# Antibody Fv changes against an Actinomycetes antibiotic biosynthesis monooxygenase

Target sequence: MSVRIVLEMRVLDSCEPADFLREWDNVSKAVATFSGNLGQALGRSLLDDRIFFVTSDWIDEPSFRAFETSERQDELTAGLRSLRASARMNVQQILIEHKGDRP

Starting Fv: VH: QVQLQQSGAELVKPGASVKLSCKASGYTLTRSVIYWVKQRPGQGLEWIGEIFFYNGRANFNEKFKSKATLTVDKSSSTAYMQLSSLTSEDSAVYYCTRHRFLKYWGQGTLVTVSA VL: DIQMTQSPASLSVSVGETVTITCRASENTENPFAWYQQKQGKSPQLLVYANDLLADGVPSRFSGSGSGTQYSLKINSLQSEDFGSYYCQHYYNNFFTFGGGTKLEIK

Modelled complex:
């Protein structure tokens, strides 16, 4: 079953939002090349503009864990990790999913 | 293989400072994070802080914020930790590690603070 | 900050026995735990990451489990090479916290 990662990040006060967005865009493009990745999205909290959420979907948990523990992931995400004050990650198994009827 | 090689043992007097090094061998690592860990004789592990090669930013355990200073030299793939105002409480083995799951550990540097 | 309570502090057991070491975090952060083994005179080595995944080369007699604020490392059928110290570790808000350690001694 597919898994969804939700990563909440608070960006450092000293970090320009555009720099964070640029770094995330580069990271996400690289993550999309990993086996089993189904895509990412970055959102900004509508309640606190220093808080950003990543959703990342993977074909199964083993594929996500292989990415998560890889040397490539560690090096790839270090720049992003240096721009944030905190992070919290939630890993979900997708049980039911419906697409809207009117795209 | 990438290995972390740490500087040799230090015997120092109280009140002095010491600078420890941690060099990555095998590759030039420009996006790594180096973590520092303290272990007093017969005691457990205590996280000191971390430093990002990417931009030189460091984060510290509050306990060590005034004790330790972390720096990096990208051209030599070397991280440094300076410990200041040494006391007997600073006598320990100091490890550097790499990877956010602390997969790679240096051999440790013994610091002995003795009058 | 998150406090980690690891128990027992020491344990004397015979080869072939099953051992369980536990860690409690002071609050549920939903971030993963890791476990490290340290043999005397050596650097720590990663055993378990992401709560229950074995590092490369770690025998299957080791297993990690847990959820919320309580996590465990289990060693089935203890071998003589398994004695040493064990540490749990938690990462949250850019801080690493280690448990106080468990010294595993062969009876």
């Amino acid at each position: 079953m597919s898994v969804r990662i939700v990563l909440e990040m608070r960006v450092l006060d000293s970090c320009e939002p555009a720099d964070f967005l640029r770094e995330w865009d580069n990271v996400s493009k690289a993550v999309a090349t990993f086996s089993g990745n189904l895509g990412q999205a970055l959102g900004r909290s509508l309640l606190d503009d220093r808080i950003f959420f990543v959703t990342s979907d993977w074909i199964d948990e083993p594929s996500f864990r292989a990415f998560e523990t890889s040397e490539r992931q560690d090096e790839l995400t270090a720049g992003l990790r240096s721009l944030r004050a905190s992070a919290r990650m939630n890993v979900q198994q997708i049980l039911i999913e419906h697409k809207g009827d009117r795209p | 293989q990438v290995q972390l090689q740490q500087s040799g043992a230090e015997l120092v007097k109280p009140g002095a400072s010491v600078k420890l090094s941690c060099k990555a061998s095998g590759y030039t690592l420009t996006r790594s994070v180096i973590y520092w860990v303290k272990q007093r004789p017969g005691q457990g592990l205590e996280w000191i802080g971390e430093i990002f090669f990417y931009n030189g930013r460091a984060n510290f355990n509050e306990k060590f914020k005034s004790k330790a200073t972390l720096t990096v030299d990208k051209s030599s793939s070397t991280a440094y930790m300076q410990l200041s105002s040494l006391t007997s409480e600073d006598s320990a083995v100091y490890y550097c590690t790499r990877h956010r799951f602390l997969k790679y550990w240096g051999q440790g540097t013994l610091v002995t603070v003795s009058a | 900050d998150i406090q980690m309570t690891q128990s027992p502090a020491s344990l004397s057991v015979s080869v072939g026995e099953t051992v369980t070491i536990t860690c409690r975090a002071s609050e549920n952060t939903e971030n993963p735990f890791a476990w490290y083994q340290q043999k005397q005179g050596k650097s720590p080595q990663l055993l378990v990451y992401a709560n229950d995944l074995l590092a490369d080369g770690v025998p299957s007699r080791f297993s990690g489990s847990g959820s919320g604020t309580q996590y465990s490392l289990k060693i089935n059928s203890l071998q003589s090479e398994d004695f040493g110290s064990y540490y749990c570790q938690h990462y949250y808000n850019n801080f690493f916290t280690f448990g106080g350690g468990t010294k595993l001694e062969i009876k």

The target site is largely helical from Arg65 to Leu83 and continues through Arg84 into a strand, Ala85 to Val91, with Leu12 and Glu23 nearby. It mixes acidic and basic side chains with small residues such as Ala78, Gly79 and Ser82.

All structures and outcomes here come from computation, not experiment. Numbering is sequential along each chain. Antibody residues are marked heavy or light, and the rest are the target's. Each mutant is compared with the parent sequence, the best design up to that point.

## Heavy F52Y and light L53Y

Heavy Phe52 in CDR-H2 lies against target Arg81 and Ser82, and light Leu53 in CDR-L2 against Arg65. Both become tyrosine.

The mutant ranks level with the parent sequence, which stays. Heavy Tyr52 keeps the same partners, and light Tyr53 adds a hydrogen bond to Glu61. Both positions seem to have room for tyrosine without profiting from it.

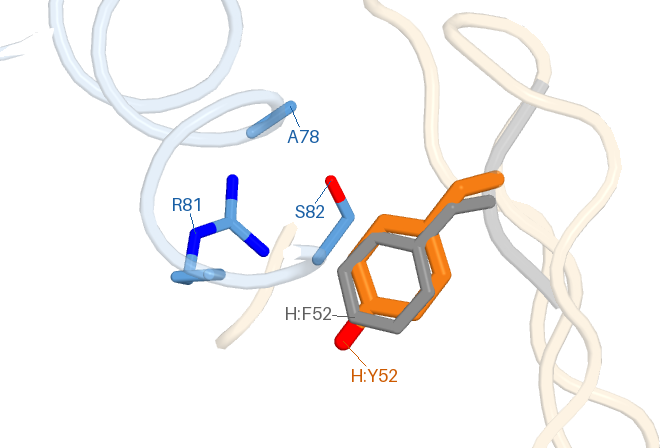
Heavy F52Y beside Ala78, Arg81 and Ser82, with the old side chain gray, the new one orange and target residues blue. Here and below, any dashes link polar atoms that lie close in one sampled model; only those that persist from model to model count as bonds in the text.

## Heavy S32L

Heavy Ser32 in CDR-H1, which has no stable contact with the target, becomes leucine.

The change is predicted to be helpful and enters the parent sequence. Leucine makes no stable contact either, while neighboring heavy Arg31 trades a hydrogen bond to the Glu75 backbone for packing against that residue. The contacts do not explain the gain, though an effect on loop shape is possible.

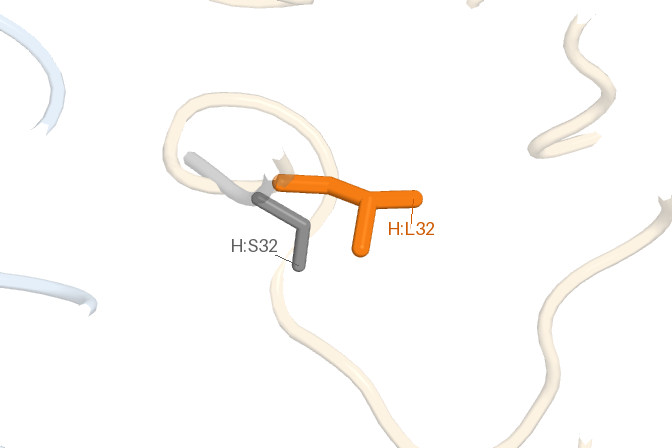
Heavy S32L, with no target residue near enough to be drawn.

## Heavy Y27I, N55G and F101D

Heavy Tyr27 in CDR-H1 rests on target Glu75, heavy Asn55 in CDR-H2 hydrogen-bonds to Ser82, and heavy Phe101 in CDR-H3 covers Glu68 and Thr69.

This mutant ranks lower and is dropped. Heavy Ile27 only grazes Glu75, and heavy Gly55 loses the bond to Ser82. Heavy Asp101 hydrogen-bonds to Thr69 but brings negative charge near Glu68. The lost aromatic packing, the lost bond or the charge could each be responsible.

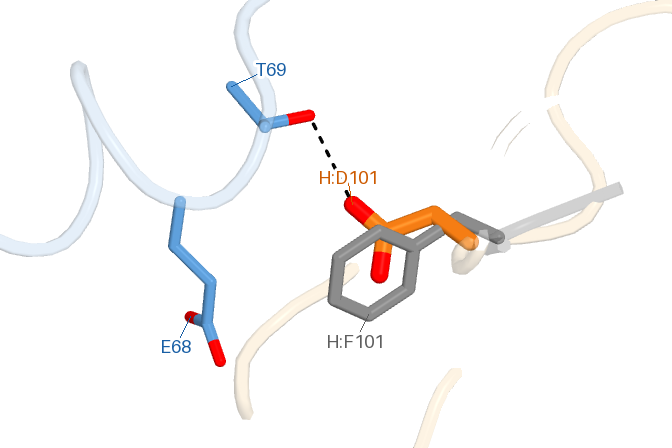
Heavy F101D beside target Glu68 and Thr69.

## Heavy F52H, heavy F101Y and light Y92E

Heavy Phe52 contacts target Arg81 and Ser82, heavy Phe101 contacts Glu68 and Thr69, and light Tyr92 in CDR-L3 just brushes Arg88.

By the score, the mutant is far inferior and is discarded. Heavy His52 keeps its partners, heavy Tyr101 adds a hydrogen bond to Glu68, and light Glu92 forms a salt bridge with Arg88. However, heavy Tyr35 loses its hydrogen bond to Arg81. A smaller, more polar ring at heavy 52 may unsettle that patch, but no change is tested alone.

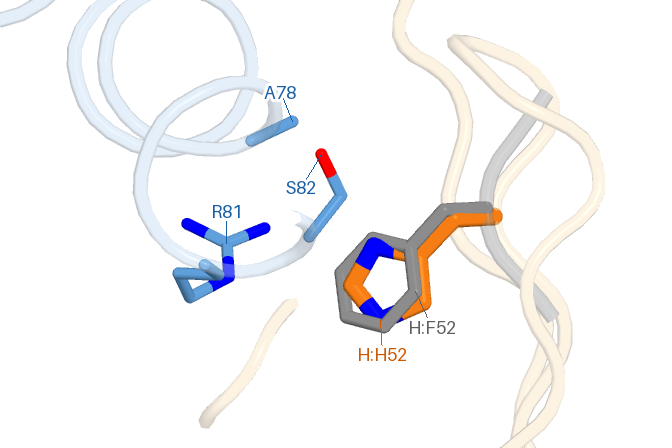
Heavy F52H beside target Ala78, Arg81 and Ser82.

## Heavy F52G, heavy F101Y and light N31S

Heavy Phe52 again starts against target Arg81 and Ser82, and heavy Phe101 against Glu68 and Thr69. Light Asn31 in CDR-L1 has marginal contact with Met89.

The combination is predicted to be harmful and is not kept. Heavy Gly52 and light Ser31 make no lasting contact, and heavy Tyr101 bonds to Glu68 but leaves Thr69. Removing the ring at heavy 52 is a plausible cost, although F101Y is shared with the previous mutant and may contribute to both results.

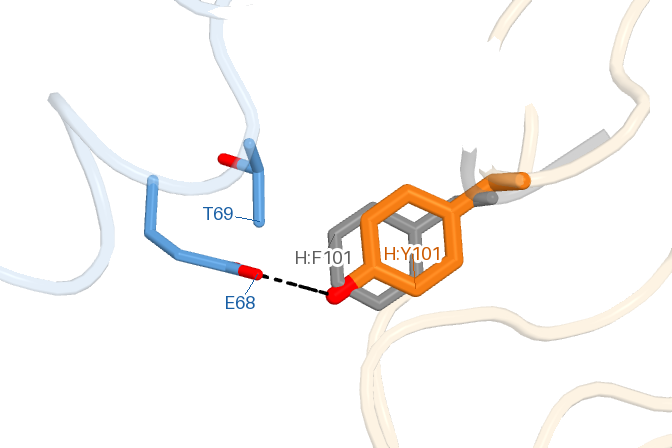
Heavy F101Y beside target Glu68 and Thr69.

## Heavy R31Y, R98N and R100N

Heavy Arg31 forms a salt bridge with target Glu23. In CDR-H3, heavy Arg98 pairs with Glu71, and heavy Arg100 pairs with Glu68 while hydrogen-bonding to Gln73 and Asp74.

The parent sequence stays, as the mutant ranks lower. All these salt bridges disappear, although heavy Lys103 takes over at Glu71. Heavy Tyr31 lies on Glu75 and Ala78, heavy Asn98 loses touch, and heavy Asn100 still bonds to Gln73 and Asp74. Removing so much positive charge opposite an acidic surface probably hurts.

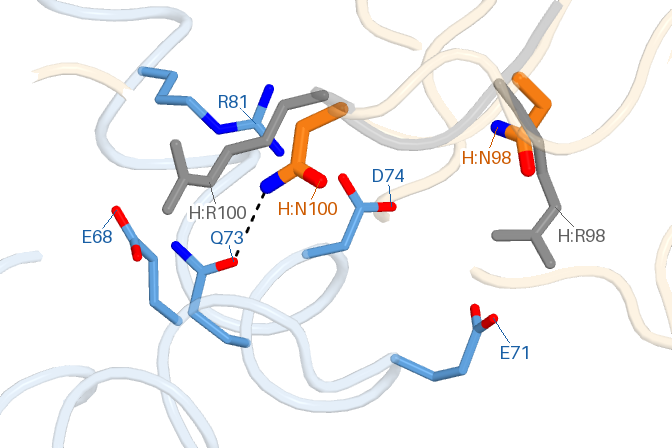
Heavy R100N and R98N near target Glu68, Glu71, Gln73 and Asp74.

## Heavy Y54F and light Y92Q

Heavy Tyr54 in CDR-H2 hydrogen-bonds to target Glu23 and lies over Gly79. Light Tyr92 is at the fringe of Arg88.

The pair is predicted to be harmless but brings no gain, so it is left out. Heavy Phe54 packs against Glu23 and Gly79, and light Gln92 has no stable partner. The hydroxyl at heavy 54 appears dispensable when the ring remains.

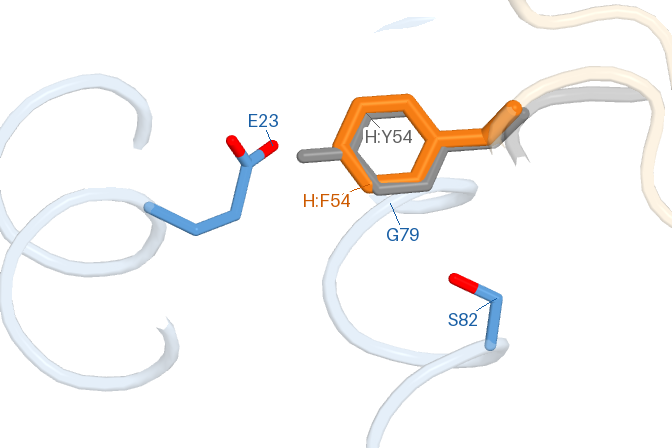
Heavy Y54F beside target Glu23, Gly79 and Ser82.

## Heavy R57Y and light N31R

Heavy Arg57 in CDR-H2 touches target Leu12 and hydrogen-bonds to the Arg84 backbone. Light Asn31 scarcely reaches Met89.

This mutant ranks higher and becomes the parent sequence. Heavy Tyr57 packs against Leu12 and Ser82. Light Arg31 lies along Met89 and forms a salt bridge with Glu68, replacing the one from heavy Arg100. Light Ala50 and light Asp52 also engage Arg65. A ring may suit the Leu12 patch and a long cation the area around Glu68, but the credit cannot be divided.

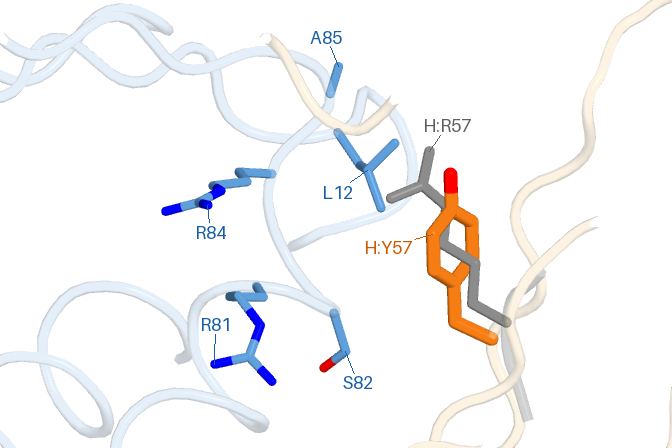
Heavy R57Y near target Leu12, Ser82 and Arg84.

## Heavy H99G, heavy R100L and light N94D

Heavy His99 rests on target Asp74, and heavy Arg100 hydrogen-bonds to the Glu68 backbone, Gln73 and Asp74. Light Asn94 in CDR-L3 bonds to the Ala85 backbone.

The ranking is essentially unchanged, and the parent sequence stays. Heavy Gly99 hardly meets Asp74, heavy Leu100 packs against Thr69 and Asp74, and light Asp94 pairs with Arg84. Arginine at heavy 100 seems replaceable, perhaps because light Arg31 now serves Glu68.

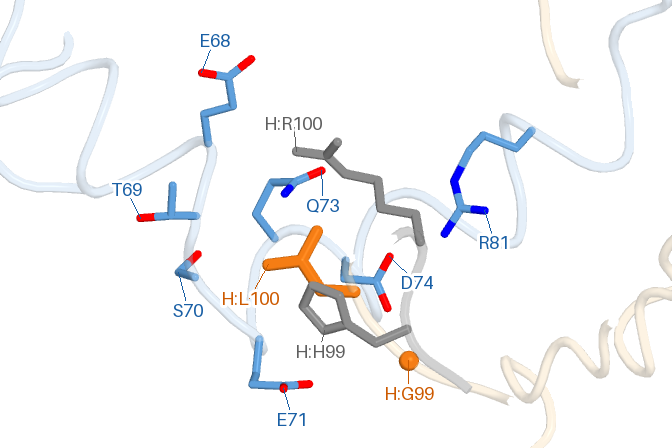
Heavy R100L and H99G near target Glu68, Thr69, Gln73 and Asp74.

## Light N93D

Light Asn93 in CDR-L3 hydrogen-bonds to the backbone of target Ala87.

Aspartate is neither superior nor inferior by the score and is not adopted. It keeps that bond and adds a salt bridge with Arg88. Such a pair may gain little because both charges are already well solvated by water.

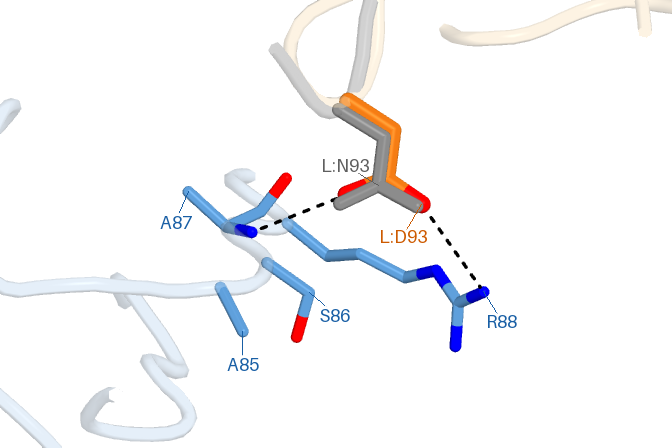
Light N93D beside the target strand from Ala85 to Arg88.

## Light R31D, D52S and N93D

Light Arg31 pairs with target Glu68 and touches Met89, light Asp52 in CDR-L2 pairs with Arg65, and light Asn93 bonds to the Ala87 backbone.

These changes are predicted to be harmful and are set aside. Both salt bridges go, light Asp93 slips from its backbone bond, and light Ala50 releases Arg65. Heavy Arg100 returns to Glu68. Since N93D alone is neutral, suspicion falls on the other changes, especially the acid placed near Glu68.

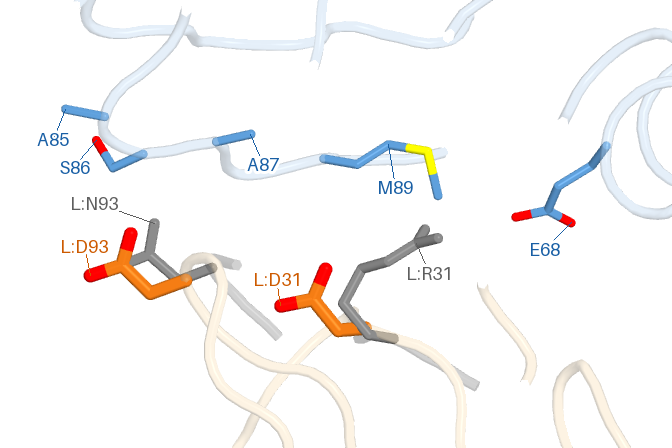
Light N93D and R31D with target Glu68, Ser86, Ala87 and Met89.

## Heavy H99N, light D52K and light F96L

Heavy His99 contacts target Asp74, light Asp52 pairs with Arg65, and light Phe96 in CDR-L3 has no regular partner on the target.

The mutant ties with the parent sequence, which is retained. Heavy Asn99 still meets Asp74, while light Lys52 and light Leu96 make no stable contact. The Arg65 salt bridge looks expendable, although a new one from heavy Arg100 to Asp74 may compensate. This points further toward light R31D as the previous mutant's problem.

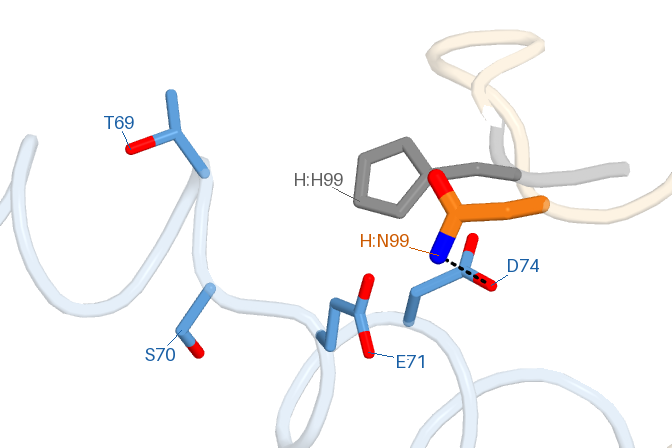
Heavy H99N near target Thr69, Glu71 and Asp74.

## Heavy L29S, H99G and R100N

Heavy Leu29 in CDR-H1 has no lasting target contact. Heavy His99 lies on Asp74, and heavy Arg100 bonds to the Glu68 backbone, Gln73 and Asp74.

The mutant is superior by the score, and all three changes join the parent sequence. Heavy Ser29 stays clear of the target, and heavy Gly99 only skims Asp74. Heavy Asn100 hydrogen-bonds to the backbone of Glu68 and Ser70, while light Tyr91 and light Asn94 gain bonds to the Arg84 side chain. Glycine may let the short amide settle against the backbone. H99G and R100N each appeared earlier in mutants that did not improve, so context or L29S may matter.

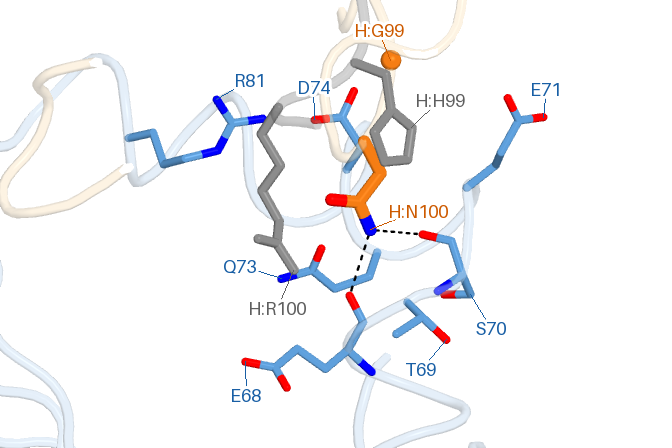
Heavy R100N and H99G near target Glu68, Ser70 and Asp74.

## Heavy Y54F, light P32L and light N93D

Heavy Tyr54 bonds to target Glu23 and covers Gly79. Light Pro32 in CDR-L1 makes no stable contact, and light Asn93 touches Ser86 and bonds to the Ala87 backbone.

The set is predicted to be harmless, without benefit, and is not carried forward. Heavy Phe54 and light Asp93 keep their partners. Light Leu32 reaches Glu68, but the salt bridges from light Arg31 and light Asp52 vanish. The new packing may offset those losses.

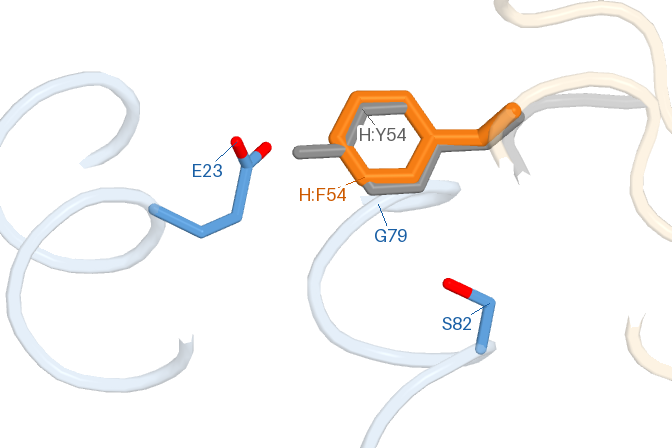
Heavy Y54F with target Glu23, Gly79 and Ser82.

## Light E30Y, N93D and N94D

Light Glu30 in CDR-L1 grazes target Asn90. Light Asn93 contacts Ser86 and the Ala87 backbone, and light Asn94 hydrogen-bonds to Arg84 and the Ala85 backbone.

The mutant ranks no higher or lower, leaving the parent sequence in place. Light Tyr30 reaches Glu61 and Val91, and light Asp93 keeps the Ala87 bond. Light Asp94 swaps its hydrogen bonds for a salt bridge with Arg84, which light Tyr91 releases. The exchanges seem to cancel.

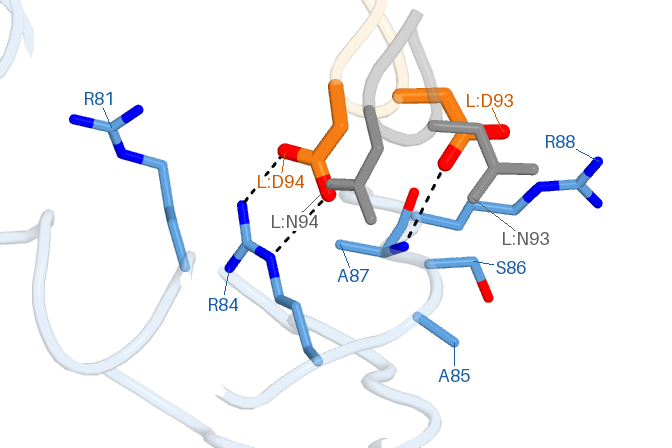
Light N94D and N93D along target Arg84 to Arg88.

## The best design and what the target wants

Best sequence: VH: QVQLQQSGAELVKPGASVKLSCKASGYTSTRLVIYWVKQRPGQGLEWIGEIFFYNGYANFNEKFKSKATLTVDKSSSTAYMQLSSLTSEDSAVYYCTRGNFLKYWGQGTLVTVSA VL: DIQMTQSPASLSVSVGETVTITCRASENTERPFAWYQQKQGKSPQLLVYANDLLADGVPSRFSGSGSGTQYSLKINSLQSEDFGSYYCQHYYNNFFTFGGGTKLEIK

This design carries heavy L29S, S32L, R57Y, H99G and R100N, plus light N31R. It ranks far higher than the start, and its interface is predicted with confidence.

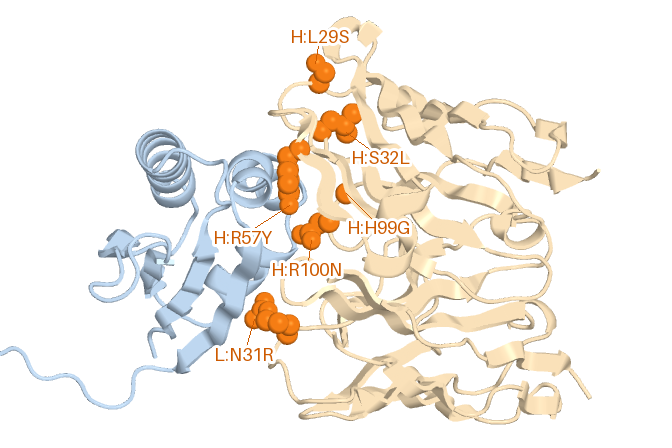
The final complex, with the target pale blue, the binder pale orange and side chains that differ from the start as orange spheres.

The predictions favor aromatic rings against the target helices and Leu12: phenylalanine or tyrosine at heavy 52 and 54, tyrosine at heavy 27 and 57, and phenylalanine at heavy 101. They favor arginine at heavy 31 for Glu23 and at light 31 for Glu68 and Met89. Neutral hydrogen-bonding groups complete the interface, with heavy Tyr35 at Arg81, heavy Asn55 at Ser82, heavy Asn100 (beside heavy Gly99) on the backbone around Ser70, and light Tyr91, Asn93 and Asn94 along Arg84 to Ala87. Heavy Leu32 helps without a direct contact.

Lower-ranking mutants suggest avoiding acids near Glu68, a shrunken ring or none at heavy 52, and the removal of several heavy-chain arginines at once, though each lesson rests on combined changes. Extra acids facing target Arg84 or Arg88 bring no predicted gain, even when they form salt bridges.